# Substitutions in a minibinder against a cricket chemosensory protein

The starting design was a 71-residue helical minibinder, modelled against a chemosensory protein from Gryllus longicercus.

Starting design: GVSPEEAYRIIKTELEENKDDMDPNDLRNLRALLRYYEANVDSEDAESNLFFTYRLVMQAVEEVREAKAAQ

Target: MKTLVFLCLAVATVMAVEKYPDQWDNYPIDDVLKNDRILVVYIKCSLQDTPCSNKEAERLRQYLPEAIRTGCERCTDKQKELARYVIRFLREHKPQEWASIVSKYDPTGELRAKYEHFLKA

The predicted pose of the binder on its target:
């Protein structure tokens, strides 16, 4: 009886994954992507190692390596769809900037299969 | 510097006063950023988001002033 209770508690704790802030589910992504004044701030922040002018963008940059490494495990379903939309938009409309981002976060190219799979799901 | 309350008031005033001269896309997109701030005032990033919007609005307004001066 005690052994079964411990197993149930262990299963329950393994099921919980802390998600990124849910306020990002409602981020005005279209307004950002389609406005070069705004978009350039986020692209520059993602490519630099120095502090960004926007703390939320800086926090987003901080999470990028983990999100890429884990296949966006800590993302909500809405955040995953936002991320796919952003990636598709950048590849189509900002290909040089996309190439720079890939060069920084996947310099060896070994993560390509993982993020291509993420885009299809 | 500018307080958060003052920054908020300036954003609202400048967007309204310049609405007819500003790029319509800028007006729409910057208002969307302000609404995002308003919806998330309790977040730890709220003040940073407010000043981010403020700087972008001031940049856009300065471009309006420069365009008028070049007439």
């Amino acid at each position: 009886m005690k052994t079964l209770v411990f197993l149930c508690l262990a299963v329950a704790t393994v099921m919980a994954v802390e998600k990124y802030p849910d306020q990002w589910d409602n981020y005005p992504i279209d307004d950002v992507l389609k406005n070069d004044r705004i978009l350039v701030v986020y692209i520059k922040c993602s490519l630099q190692d120095t502090p960004c002018s926007n703390k939320e963008a800086e926090r987003l940059r901080q999470y990028l390596p983990e999100a890429i490494r884990t296949g966006c495990e800590r993302c909500t379903d809405k955040q995953k769809e936002l991320a796919r939309y952003v990636i598709r938009f950048l590849r189509e409309h900002k290909p040089q900037e996309w190439a720079s981002i890939v060069s920084k976060y996947d310099p060896t190219g070994e993560l390509r299969a993982k993020y291509e799979h993420f885009l299809k799901a | 510097g500018v307080s958060p309350e003052e920054a908020y008031r300036i954003i609202k005033t400048e967007l309204e006063e310049n609405k007819d001269d500003m790029d319509p896309n800028d007006l729409r997109n910057l208002r969307a950023l302000l609404r995002y701030y308003e919806a998330n005032v309790d977040s730890e990033d709220a003040e940073s988001n407010l000043f981010f919007t403020y700087r972008l609005v001031m940049q856009a307004v300065e471009e309006v002033r420069e365009a008028k001066a070049a007439q």

Binder helices 2 and 3 formed most of the interface. Binder L33 and F52 covered a hydrophobic patch made of target I38, V41 and Y42. Polar edges flanked it, with target D31, N35 and R37 on one side and target K55, E56 and R59 on the other. All structures and effects on binding were computed, so they are plausible estimates rather than measurements.

Each candidate was compared with the template, the best design up to that point.

## The hydrophobic patch and its edges

Candidate 1 was D26K/F52V. Binder D26 had bonded to target N35 and R37, and F52 had rested against target V41, Y42 and N54. With the template as the baseline, the pair sharply lowered predicted affinity. No reliable binding arrangement emerged. Lysine may have repelled target R37, while the smaller valine probably covered less of the patch.

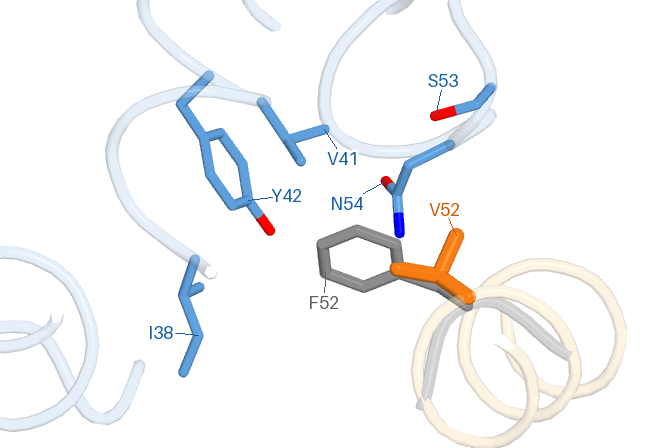
F52V overlaid on the template's pose near target I38, V41, Y42 and N54, with the old side chain gray, the new one orange and target residues blue. Each close-up shows one of several predicted models, with close polar atoms joined by dashes; some don't hold up in repeat predictions, and the text doesn't count them.

Candidate 2 was R28Q/D45Y/R55I. Binder R28 had grazed target D31, D45 had paired with target R59 beside the like-charged E56, and R55 had hydrogen-bonded to the backbone of target S53. The computed result for binding was a gain, and this became the template. Y45 lay against target Q23, K55, E56 and R59, hydrogen-bonding to the last. Q28 stayed peripheral, and I55 made no lasting contact. Replacing charge repulsion with a broad ring plausibly helped, though that change was not isolated.

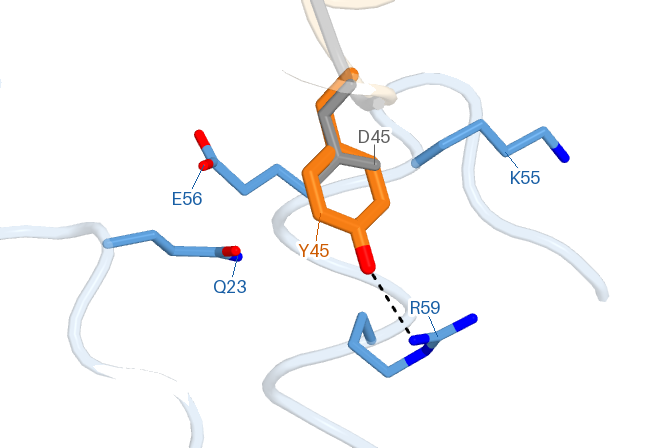
D45Y with target Q23, K55, E56 and R59.

Candidate 3 was A32I/L33K/Y45F. Binder A32 had touched target D31, L33 had covered target I38, and Y45 had bonded to target R59. Checked in silico, it looked like a major downgrade. The binder could not be placed with confidence. A charged lysine against hydrophobic target I38 was one likely cause.

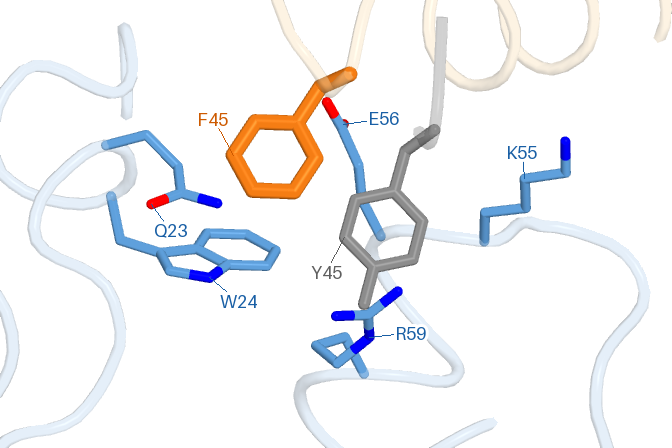
Y45F with target Q23, W24, K55, E56 and R59.

Candidate 4, D26N/A32V/Y45F, altered the binder's salt-bridge partner for target R37, its contact with target D31 and its ring beside target R59. What it did to modelled binding was reduce it greatly, leaving the pose uncertain. Neutral asparagine cannot form a salt bridge, and branched valine may have crowded target D31.

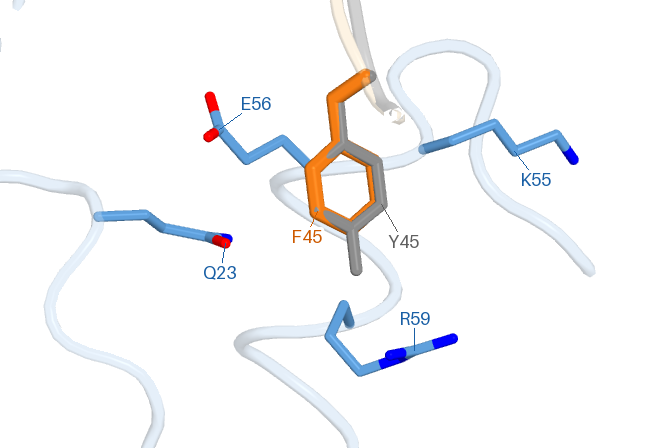
Y45F overlaid on the template's pose near target Q23, K55, E56 and R59.

Candidate 5 was Q28R/Y36K/L56Y. Binder Q28 had brushed target D31, Y36 had lain along target N26, Y27 and P28 while bonding to E56, and L56 had leaned on target R37. Against the template, predicted affinity fell steeply. No dependable pose was available to explain why, although tyrosine may have been too bulky at position 56.

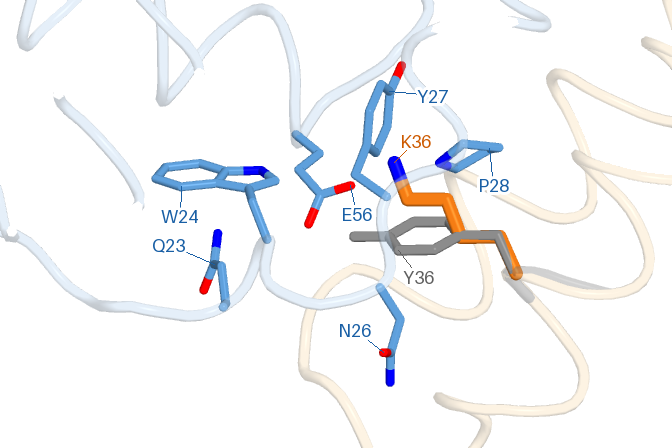
Y36K overlaid on the template's pose near target N26, Y27, P28 and E56.

## Around target D31, N35 and R37

Candidate 6 was N29H/Y45D/Q59E. Binder N29 had hydrogen-bonded to target D31 and N35, Y45 had covered the edge around target E56, and Q59 had just reached target R37. Predicted binding came out at parity with the template, which was kept. H29 retained the bond to target D31 and added contact with target K34, while binder E59 paired with target R37. D45 again put a negative charge near target E56, so gains and losses may have cancelled.

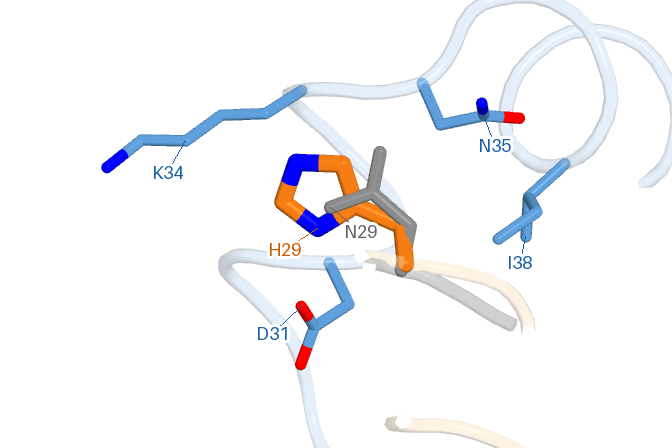
N29H with target D31, K34, N35 and I38.

Candidate 7 was L33E/Q59M/A60G. Binder L33 had sat on target I38, while Q59 and A60 had skimmed target R37. In silico, this looked like a severe downgrade, with no settled pose. Burying glutamate against a hydrophobic side chain was probably costly, and glycine may have loosened helix 3.

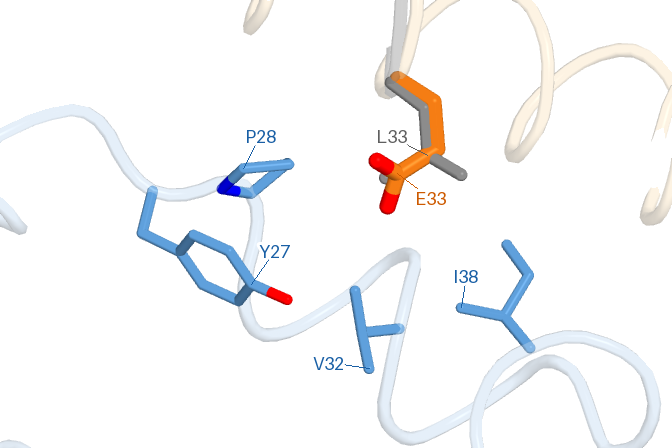
L33E overlaid on the template's pose near target Y27, P28, V32 and I38.

Candidate 8 was N25D/A32Q/E44R. Binder A32 had rested on target D31, while N25 and E44 had lightly touched target N35 and R59, respectively. The effect on modelled binding was a large reduction, and the placement became unreliable. Glutamine may have needed too much room, or the new arginine may have repelled target R59.

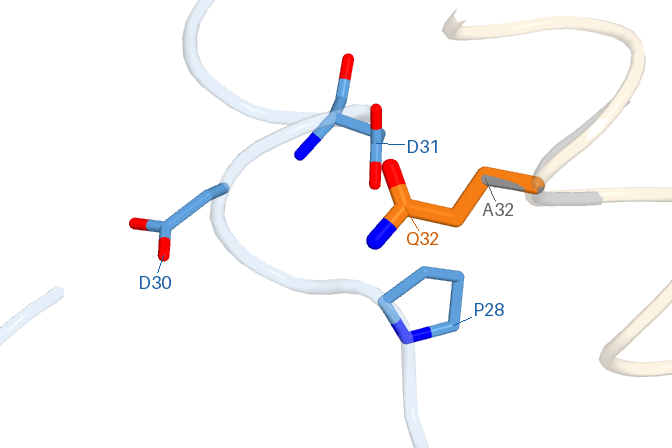
A32Q overlaid on the template's pose near target P28, D30 and D31.

Candidate 9, N25D/E44A, changed only those two light contacts with target N35 and R59. Relative to the template, it greatly lowered expected affinity. D25 still grazed target N35, and A44 had no steady partner. Binder Q28 gained a hydrogen bond to target D31, while S48 lost its bond to the backbone of target K55. These small shifts did not explain so large a loss.

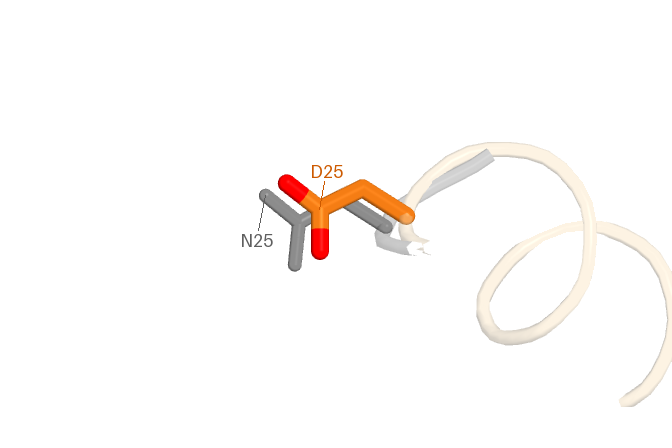
Close-up of N25D on the binder.

Candidate 10 was L56S/A60L. Binder L56 had pressed against target R37, which A60 had scarcely reached. The computed result was a heavy loss of binding, without a trustworthy pose. Serine probably removed useful nonpolar surface, and leucine at position 60 may have crowded target R37.

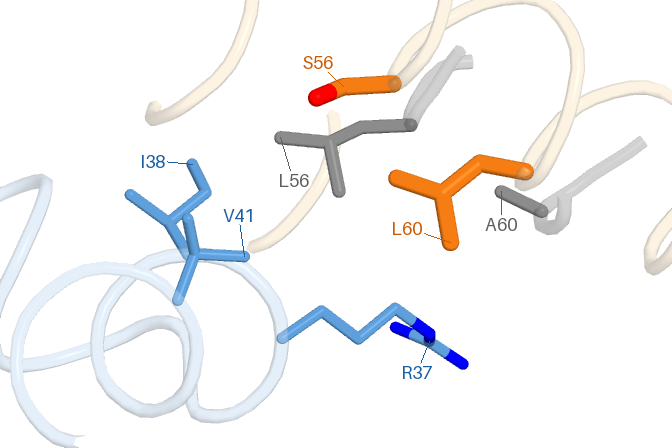
L56S/A60L with target R37, I38 and V41.

Candidate 11 was N29H/E63D. Binder N29 had bonded to target D31 and N35, and E63 had formed a salt bridge with target R37. Checked in silico, it looked like an upgrade and became the template. D63 kept the bridge, and H29 bonded to target D31 while lying against K34 and N35. As in candidate 6, binder N25 gained hydrogen bonds to target N35 and the K34 backbone, and binder L30 reached target I38. The recurrence suggested that histidine seated helix 2 more closely, though E63D may have shared in the gain.

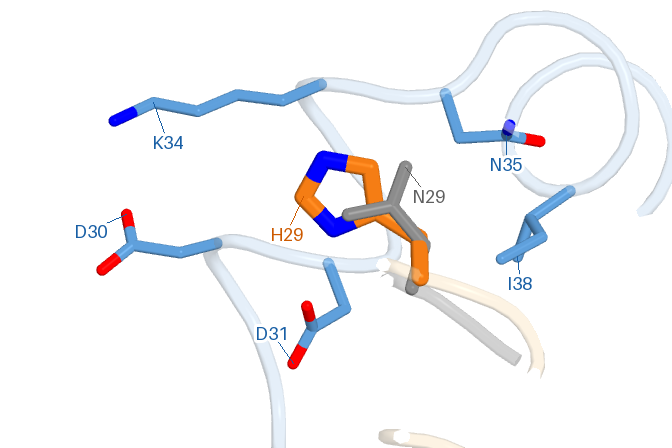
N29H with target D30, D31, K34, N35 and I38.

## Across both helices to target E56 and R59

Candidate 12 was D26N/S48H/L56R. Binder D26 had paired with target R37, S48 had bonded to the backbone of target K55, and L56 had covered target R37 and I38. The variant reduced predicted binding drastically, and no clear pose remained. Removing an acid and adding a base near target R37 probably created repulsion, and histidine may not have fitted serine's space.

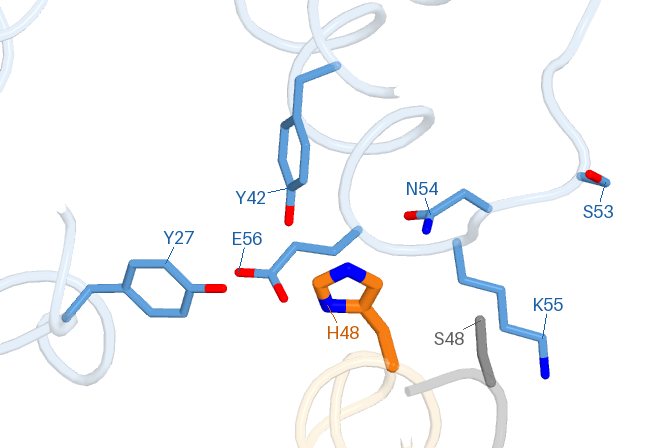
S48H with target Y42, S53, N54, K55 and E56.

Candidate 13 was H29N/L33D/Q59I. Binder H29 had engaged target D31, K34 and N35, while L33 and Q59 had met target I38 and R37. Predicted affinity dropped far below the template's, and the pose was unresolved. Every charged replacement of L33 had now accompanied a large loss, suggesting a need for a nonpolar residue, although none was tried alone.

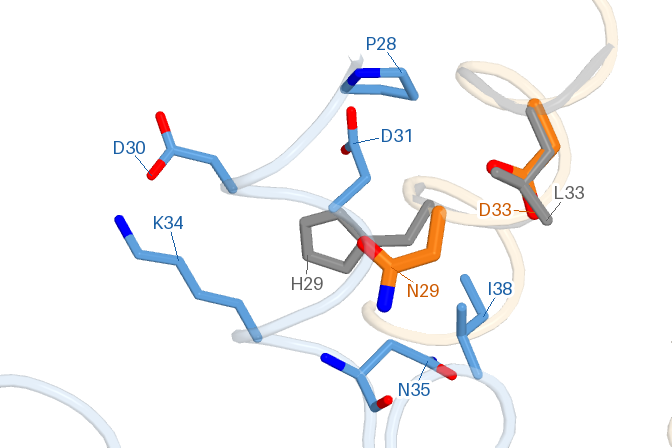
H29N/L33D overlaid on the template's pose near target D31, K34, N35 and I38.

Candidate 14 was E44Q/N49Q. In this template, binder E44 had no stable partner, and N49 hydrogen-bonded to target N54 and E56. The modelled result was a large loss of binding, with no convincing placement. The longer glutamine at 49 may have misaligned those bonds, or the charge at 44 may have mattered at a distance.

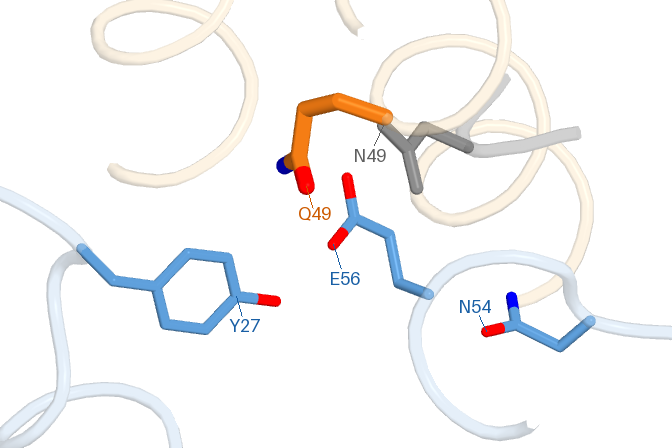
N49Q with target Y27, N54 and E56.

Candidate 15 was Y36R/Y45F/I55D. Binder Y36 had touched target Y27 and P28 and bonded to E56, Y45 had lain against target K55, E56 and R59, and I55 had lacked a regular contact. In silico it looked like an upgrade, and all three substitutions were carried forward. R36 formed a salt bridge with target E56 and still touched P28, F45 also reached target W24, and D55 stayed unpaired. Binder E44 bridged to target R59, while L30 and A32 lost their contacts. Better charge pairing plausibly contributed, and the result suggested that Y45F alone had not caused the losses in candidates 3 and 4.

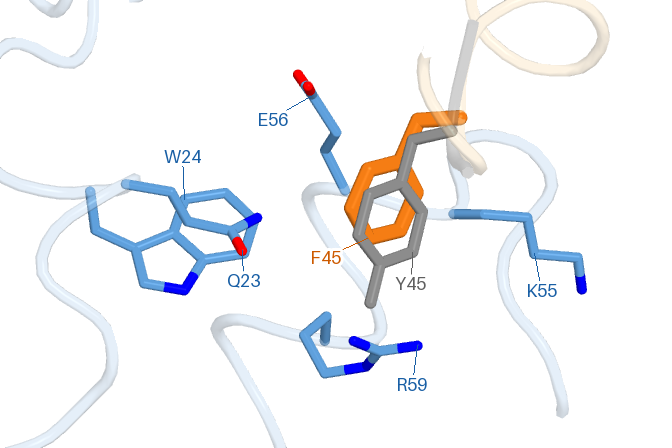
Y45F with target Q23, W24, K55, E56 and R59.

Candidate 16 was R36W/D55F. Binder R36 had paired with target E56 and touched P28, while D55 had no consistent contact. Its effect on predicted binding was to reduce it, so the template stood. W36 rested on target Y27 and P28, F55 found no steady partner, and binder N49 lost its bond to target E56. The added ring contact apparently did not repay the lost salt bridge.

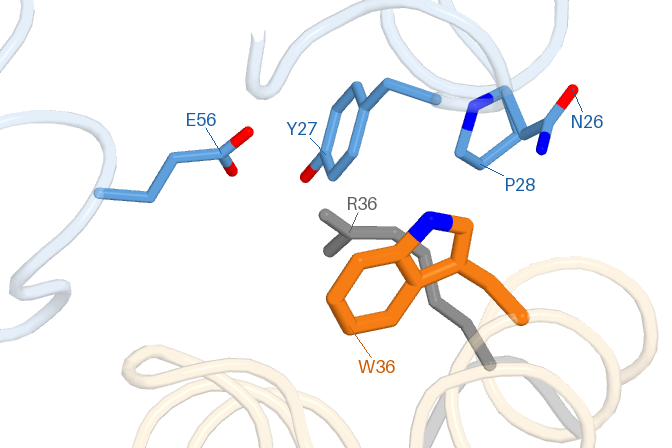
R36W with target N26, Y27, P28 and E56.

## The whole interface

Candidate 15 was the best design overall, differing from the start by R28Q/N29H/Y36R/D45F/R55D/E63D. It was predicted to bind far better than the starting design, with a confidently modelled interface.

Final design: GVSPEEAYRIIKTELEENKDDMDPNDLQHLRALLRRYEANVDSEFAESNLFFTYDLVMQAVEDVREAKAAQ

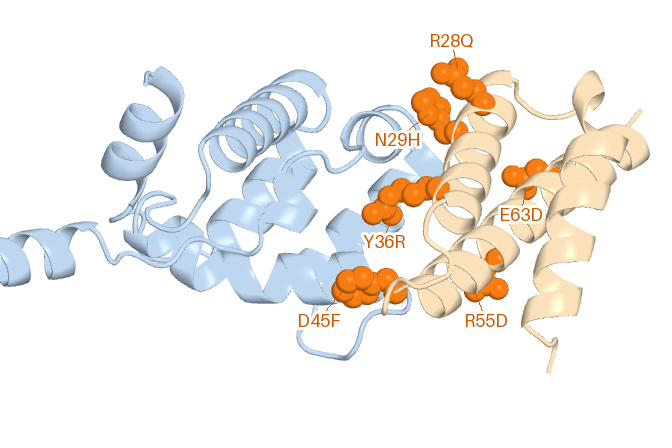
The final complex, with the target pale blue, the binder pale orange and side chains that differ from the start as orange spheres.

Because substitutions always came in groups, the preferences at single positions remained inferences. The predictions favored a nonpolar centre, with binder L33, F52 and L56 over the patch of target I38, V41 and Y42. On one edge, they favored acids at binder 26 and 63 for target R37, with H29 and N25 hydrogen-bonding along target D31, K34 and N35. On the other, they favored an aromatic ring at binder 45, arginine at 36 for target E56, glutamate at 44 for target R59, and the short polar S48 and N49.

The predictions argued against charge at binder 33, a smaller residue at 52, and loss of the acids at 26 or 44. They also disfavored designs with an acid at 25, larger side chains at 32, 48, 49 or 60, or a polar or bulkier replacement for leucine at 56.